Interviewer: The target is a ChrR-like cupin domain-containing protein from Agaricomycotina, possibly just one domain of it: MPKPQTEFQDSAAIPAAYITPADPASTGHTTIRVLSRDPETGDQTAILHHPPGAEWGEAGGVTHVYYEECVILKGRIYDKSLGKWFGPGNFCCRNPGMVHGPYMSDEKEGCEEIAYIRYPPKA

The starting nanobody, numbered sequentially along its chain, is: QVQLQESGGGLVQAGGSLRLSCKASGITFSSADMTWYRQAPGKERELVALITKLGLPYTVDSVKGRFTISRDNVQNTVYLEMNNLKPEDTAVYYCNAQLGLGFLQYWGQGTQVTVSS

Here is the predicted structure of the unmutated complex.
Amino acid sequence: MPKPQTEFQDSAAIPAAYITPADPASTGHTTIRVLSRDPETGDQTAILHHPPGAEWGEAGGVTHVYYEECVILKGRIYDKSLGKWFGPGNFCCRNPGMVHGPYMSDEKEGCEEIAYIRYPPKA
Amino acid sequence: QVQLQESGGGLVQAGGSLRLSCKASGITFSSADMTWYRQAPGKERELVALITKLGLPYTVDSVKGRFTISRDNVQNTVYLEMNNLKPEDTAVYYCNAQLGLGFLQYWGQGTQVTVSS
Repeated sequence: MPKPQTEFQDSAAIPAAYITPADPASTGHTTIRVLSRDPETGDQTAILHHPPGAEWGEAGGVTHVYYEECVILKGRIYDKSLGKWFGPGNFCCRNPGMVHGPYMSDEKEGCEEIAYIRYPPKA
Repeated sequence: QVQLQESGGGLVQAGGSLRLSCKASGITFSSADMTWYRQAPGKERELVALITKLGLPYTVDSVKGRFTISRDNVQNTVYLEMNNLKPEDTAVYYCNAQLGLGFLQYWGQGTQVTVSS
């Protein structure tokens, strides 16, 4: 089943939630606004907000189980392995299992990005 | 405390079979995407198989048709059934759990699989 159809609407009107709100081990800093989601696959388009001075991906970086494309919308992200800040308009494309980060967001503005997430097809 | 405990590794002849288990505690298992990775000596850790929180399995091409991933959300356990094992499958196999689109990640300590020729 594909993502449900929607017309234009303001993404700011979609409520943000902590990305790991229900996990007892979560210290939750990043919030997510899910713009669209395929309920059968979990494929989604979402806006992620990293608060000012957030850090994530400690101890060996971040890996994902999904394909990810993202574009930075606001603020900036520091990639500690690349040693560089990336601001609005920067993008990435990652396959499952790619190690990346760790990251830090801007100390004053944080970082906001749009992510397009697609899970691998059924084996 | 979060804990992932692998078991089921060992020594096996080429062509043989093993079933790995990974039991999770301290996380909301039904919300986790679960993954098996492996690392052979002198090589980088590589993805082997994953199963999403929705139960959708995926295996990489090198093990497709030989390995099957599954999960039991009642027992908080993910499995890797490995058939027709080859010497190149020799590695330490690691269980990984991801929550919040990978913003929380946990690793097991690994279990050795050795396939003799």

Designer: All structures and effects on binding here are computed predictions, not laboratory measurements.

Interviewer: The first trial makes Q98Y and G100M in the binder's CDR3. Q98 hydrogen-bonds to the backbone of target T63, while G100 grazes target I19 and T20. What happens?

Designer: The pair scores far below the start, with no reliable pose. Added bulk may crowd the loop, but either mutation could be responsible.

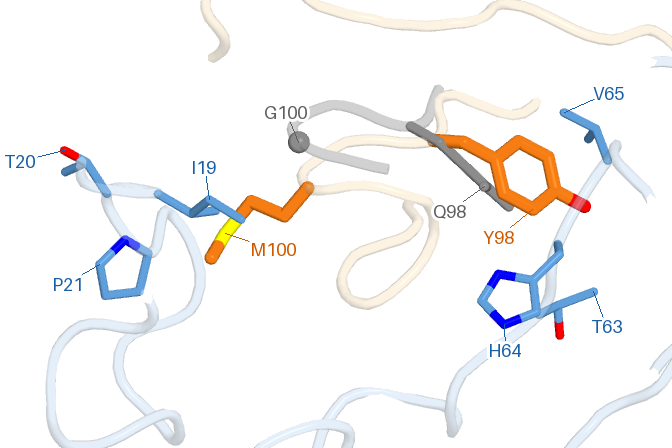
Q98Y and G100M near target I19, T20 and T63, with old side chains gray, new ones orange and target residues blue. These views use one predicted model apiece and draw its polar contacts as dashes; only those that persist from model to model count as bonds in the text.

Interviewer: What about G100P with T35E, in CDR1, where threonine just brushes target V65?

Designer: The predicted effect is strongly negative, and the binder's placement is uncertain. Proline restricts the backbone and glutamate brings charge near a nonpolar side chain, so both are plausible causes.

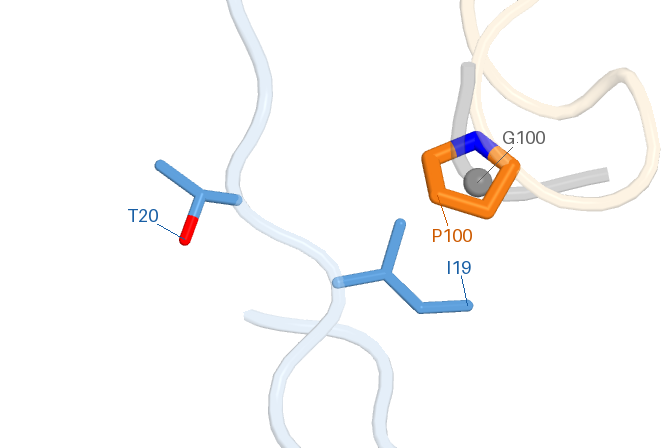
G100P beside target I19 and T20.

Interviewer: Next, G100V joins L101Y. The binder's L101 rests against target I19, Y66 and I117, and its backbone hydrogen-bonds to Y66.

Designer: This is expected to reduce affinity sharply, and no dependable pose emerges. Tyrosine may overfill the space leucine occupies, though the valine could also contribute.

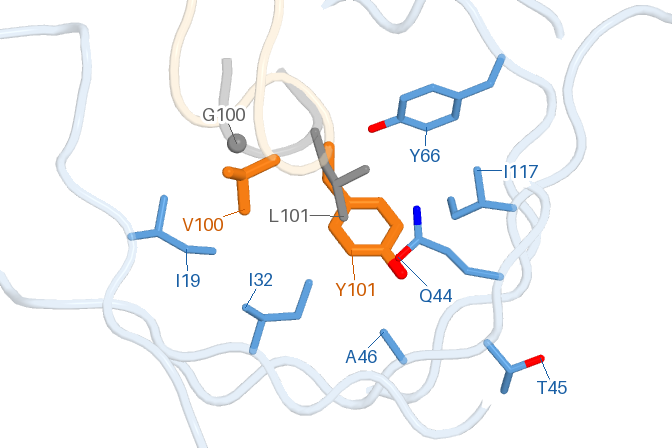
L101Y and G100V with target I19, Y66 and I117.

Interviewer: And T35D with Y58R? The binder's Y58, in CDR2, lies against target P120.

Designer: That scores below the start, without a trustworthy pose. Aromatic rings pair well with proline, so losing the ring may matter, as may the new charge at 35.

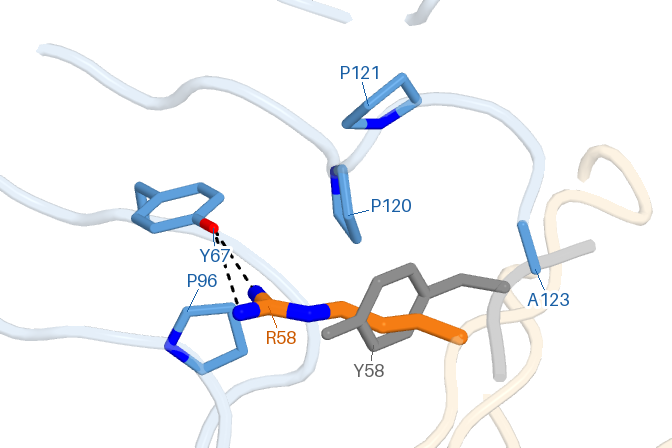
Y58R near target P96, P120 and P121.

Interviewer: Another trial combines D33V and Q98F. The binder's D33, in CDR1, touches target V65, and Q98 has its bond to target T63.

Designer: The combination is predicted to be highly deleterious, leaving the pose unresolved. Both side chains lose their ability to hydrogen-bond, which could explain it.

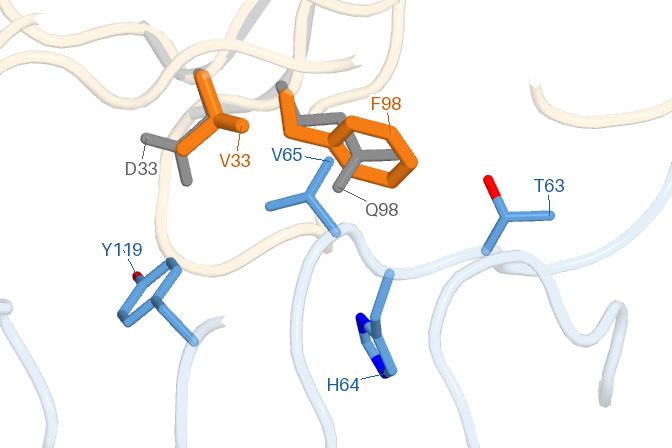
Q98F and D33V laid onto the earlier design's pose, near target T63, V65 and Y119.

Interviewer: Suppose Y58D replaces the ring against target P120, while L99W enlarges a CDR3 residue that only skims target T20.

Designer: The predicted effect is negative, with no clear pose. Aspartate offers proline little nonpolar surface, but I can't separate that from the tryptophan's effect.

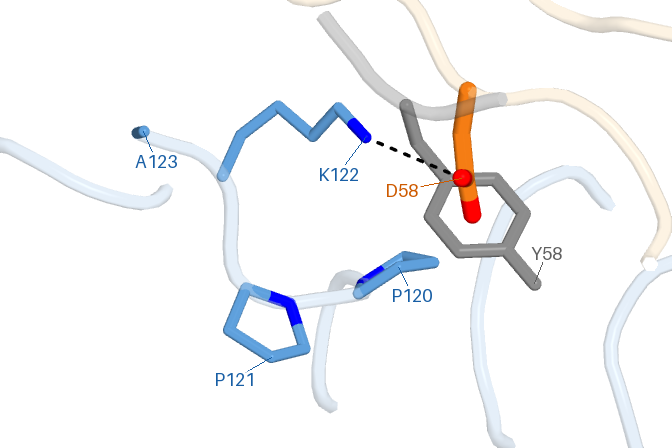
Y58D near target P120, P121 and K122.

Interviewer: Y58D now comes with Y106I, at a CDR3 position lacking any consistent target contact. How does that fare?

Designer: It scores below the start, again without a settled pose. The shared Y58D becomes the likelier culprit, although it is never tested alone.

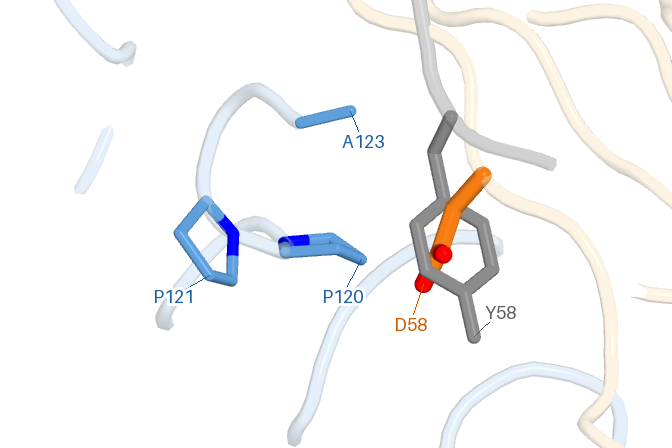
Y58D beside target P120, P121 and A123.

Interviewer: What of L101E and Q105T in CDR3? Leucine sits among target I19, Y66 and I117, and glutamine hydrogen-bonds to the backbone of target T63.

Designer: They are expected to reduce affinity, and the pose is uncertain. Glutamate probably suits those hydrophobic neighbors poorly, while threonine may be too short to keep the bond.

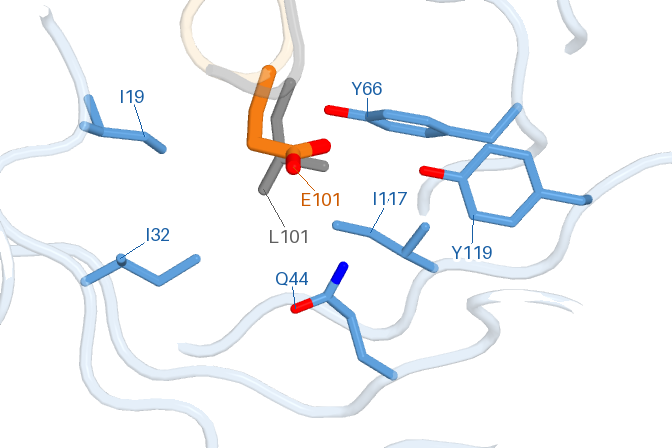
L101E among target I19, Y66 and I117.

Interviewer: Then there is T35D, close to target V65, with Q105N, which keeps the amide that bonds to target T63 but shortens its reach.

Designer: This scores far below the start and yields no credible pose. Every acidic replacement at 35 has accompanied a decline, as have both shorter residues at 105, but always with a second mutation.

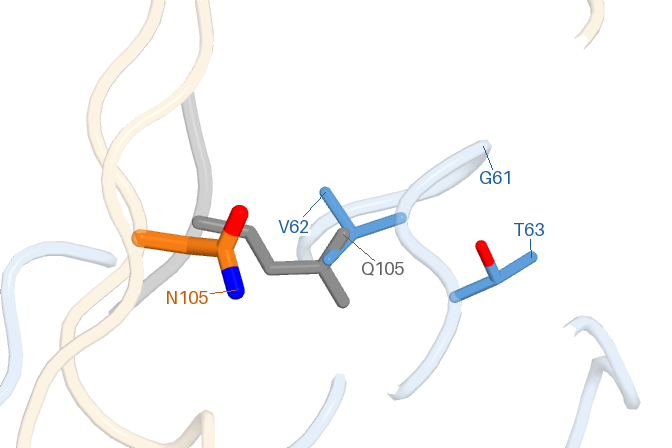
Q105N near target G61, V62 and T63.

Interviewer: How about T35V and G100S? The original residues lightly touch the target, threonine at V65 and glycine at I19 and T20.

Designer: The pair is predicted to be beneficial and becomes the working design. S100 settles against target I19 and hydrogen-bonds to its backbone, while V35 still only grazes target V65. The binder's F103 trades target T30 for T27, and its L101 loses target I19. A small polar residue may fit at 100 where methionine, proline and valine seem not to, but the credit could also belong to V35.

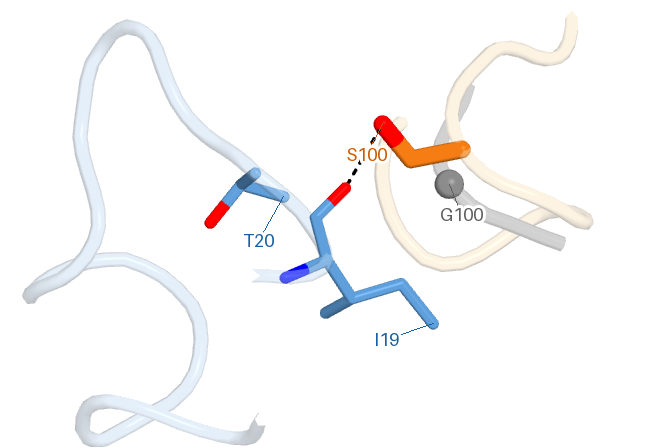
G100S beside target I19 and T20.

Interviewer: On that design comes L101F alone. The leucine now contacts target Q44, Y66 and I117, keeping its backbone bond to Y66.

Designer: The predicted effect is strongly negative, with no reliable pose. Together with the tyrosine and glutamate variants, this suggests a site that needs a hydrophobic side chain but cannot accommodate a rigid ring.

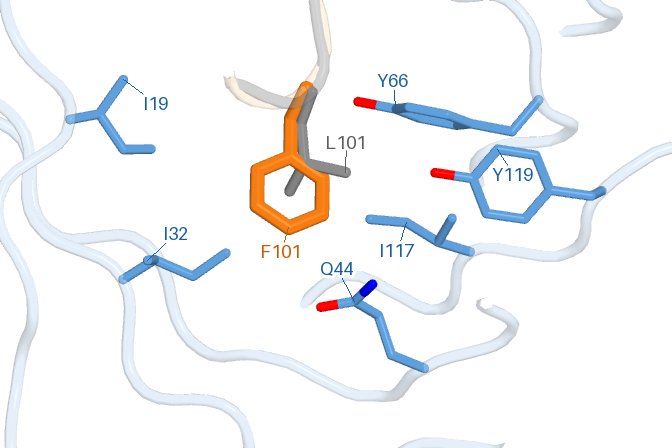
L101F among target Q44, Y66 and I117.

Interviewer: And F103I? This CDR3 phenylalanine nestles among target I19, T27, L48, H50 and W56.

Designer: It scores below the working design. Isoleucine touches target I19, T20 and T30 but loses the rest, including the rings of H50 and W56. Binder L54 also loses target E40, and binder L101 loses target Q44. Hydrophobicity alone seems insufficient here; the aromatic ring's reach and flat face probably matter.

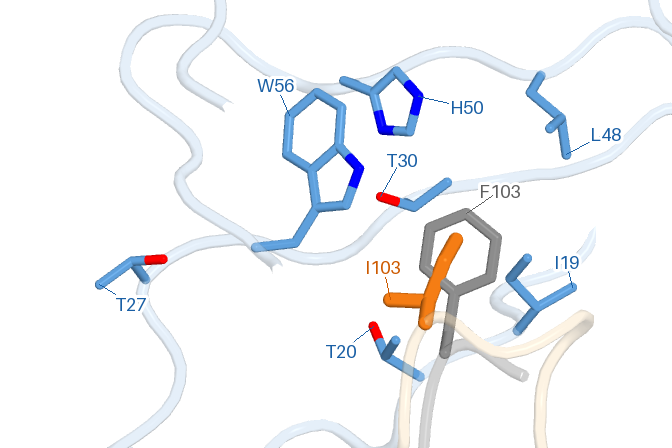
F103I with target I19, T20, T30, H50 and W56.

Interviewer: Its CDR3 neighbor L104 leans on target T20. What does L104S do?

Designer: It is expected to reduce affinity greatly, and the binder finds no convincing placement. That modest contact hardly explains so large a change, so leucine may also support the loop's shape.

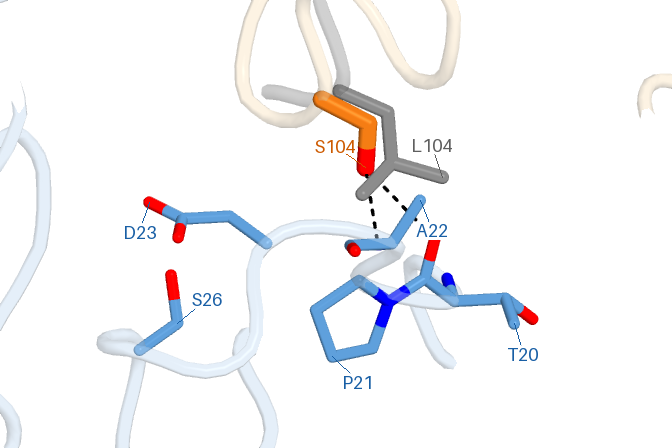
L104S near target T20, P21 and A22.

Interviewer: Now take T52S and L99F. The binder's T52, in CDR2, meets target Y119, while its L99 has no lasting target contact.

Designer: Together they score above the working design and replace it. S52 still meets target Y119, and F99 makes no consistent contact. Elsewhere, binder D33 gains contact and a hydrogen bond with target Y66, and framework R45 forms a salt bridge with target E58. However, binder L50 leaves target V65, and the hydrogen bonds from binder S100 to target I19 and binder L101 to target Y66 disappear. The benefit looks indirect, and neither mutation can claim it alone.

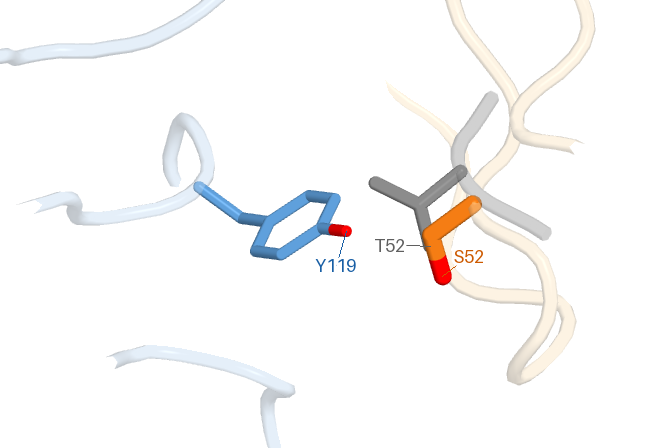
T52S beside target Y119.

Interviewer: What about Y58W with Y106L? In the working design, Y58 spans target P96 and P120, and Y106 touches target A22.

Designer: This is predicted to be deleterious. W58 keeps only target P96, and L106 has no steady partner. Binder D33 loses target Y66, and framework Y37 loses a bond to the backbone of target T63. Binder L50 regains target V65, and binder S100 and L101 regain their links to target I19, apparently without compensating. Tyrosine may fit the prolines better than arginine, aspartate or tryptophan, though none is tested alone.

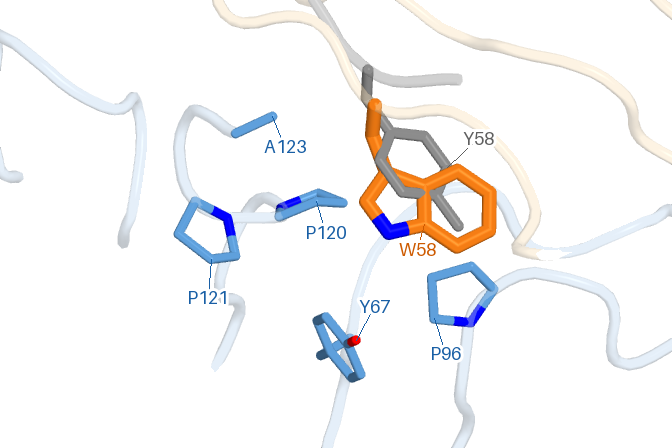
Y58W near target P96 and P120.

Interviewer: Consider D33L by itself. The aspartate now touches and hydrogen-bonds to both target Y66 and Y119.

Designer: It scores far below the working design, with the pose undetermined. Leucine is similar in size but cannot accept hydrogen bonds from tyrosine hydroxyls. A need for polarity here would also fit the earlier D33V result.

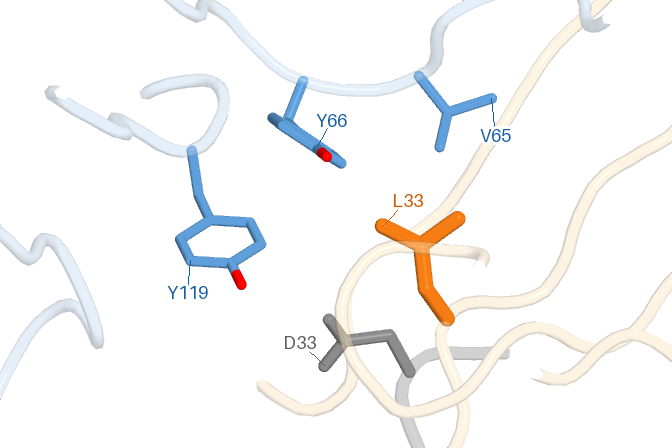
D33L near target V65, Y66 and Y119.

Interviewer: And F103L with L104P? Phenylalanine contacts target I19, L48, H50 and W56, while leucine covers target T20 and A22.

Designer: The predicted effect is strongly negative, and no firm pose results. This agrees with the single mutations at both positions: the ring is lost again, and proline may distort the loop.

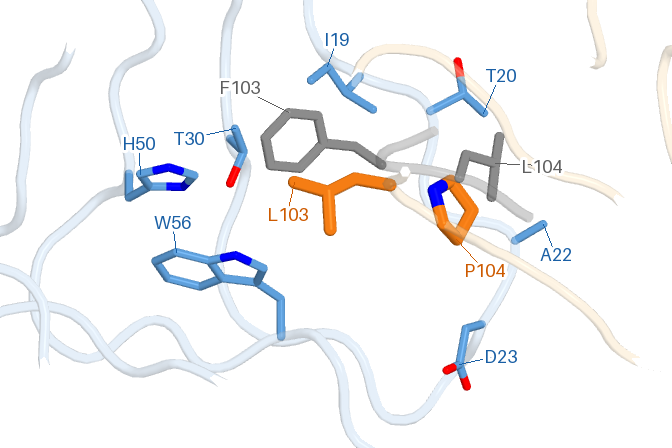
F103L and L104P near target I19, T20, A22, H50 and W56.

Interviewer: What does L54R do? This CDR2 leucine lies against target E40 and T41.

Designer: It is expected to enhance affinity and becomes the working design. The pose shifts, with R54 keeping target T41, extending along Y119, P120 and P121, and hydrogen-bonding to the backbone of Y119. Binder D33 exchanges target Y66 for V65, which binder V35 leaves. Framework L47 now touches target T63, and framework Y37 hydrogen-bonds to it. Arginine's length and polar tip probably explain the gain, since it shows no salt bridge with target E40.

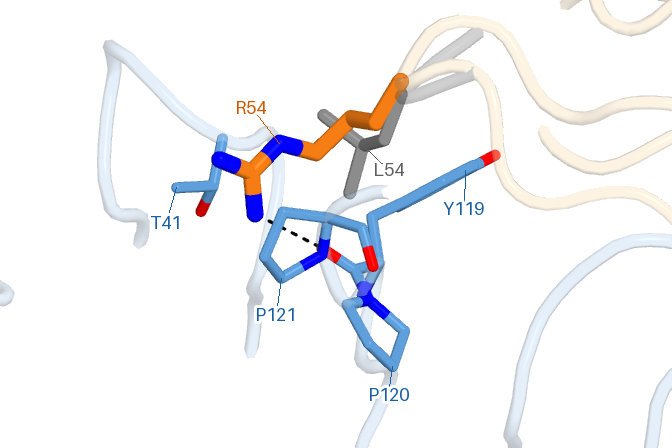
L54R with target T41, Y119, P120 and P121, the old binder laid onto the new pose.

Interviewer: Which design is best overall?

Designer: That one, carrying T35V, T52S, L54R, L99F and G100S. It scores far above the start, although its predicted interface is only moderately confident.

Its sequence is: QVQLQESGGGLVQAGGSLRLSCKASGITFSSADMVWYRQAPGKERELVALISKRGLPYTVDSVKGRFTISRDNVQNTVYLEMNNLKPEDTAVYYCNAQFSLGFLQYWGQGTQVTVSS

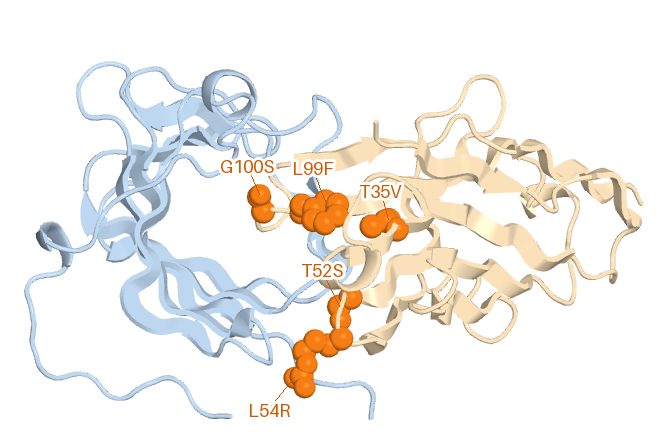
The final complex, with the target pale blue, the binder pale orange and side chains that differ from the start as orange spheres.

Interviewer: So what does this target want from a binder?

Designer: In CDR3, the predictions favor an aromatic F103 against target I19, T27, H50 and W56, and an aliphatic L101 against target Y66 and I117, with a backbone bond to Y66. They also favor keeping leucine at 104. A small polar S100, bonded to the backbone of target I19, appears suitable, though its benefit is never isolated.

Around target Y119, they favor a hydrogen-bond acceptor like binder D33 and a long donor like binder R54. Nearby, binder L50, L56 and Y58 provide nonpolar surface for target V65, Y67, P96 and P120. The framework contributes too, with Y37 and L47 at target T63 and W107 hydrogen-bonding to target E58.

The clearest things to avoid in the binder, judging from single mutations, are leucine at 33, phenylalanine at 101, isoleucine at 103 and serine at 104. More tentatively, from paired mutations, the predictions disfavor acids at 35, replacing Y58, rings at 98, bulk or proline at 100 and shortening Q105.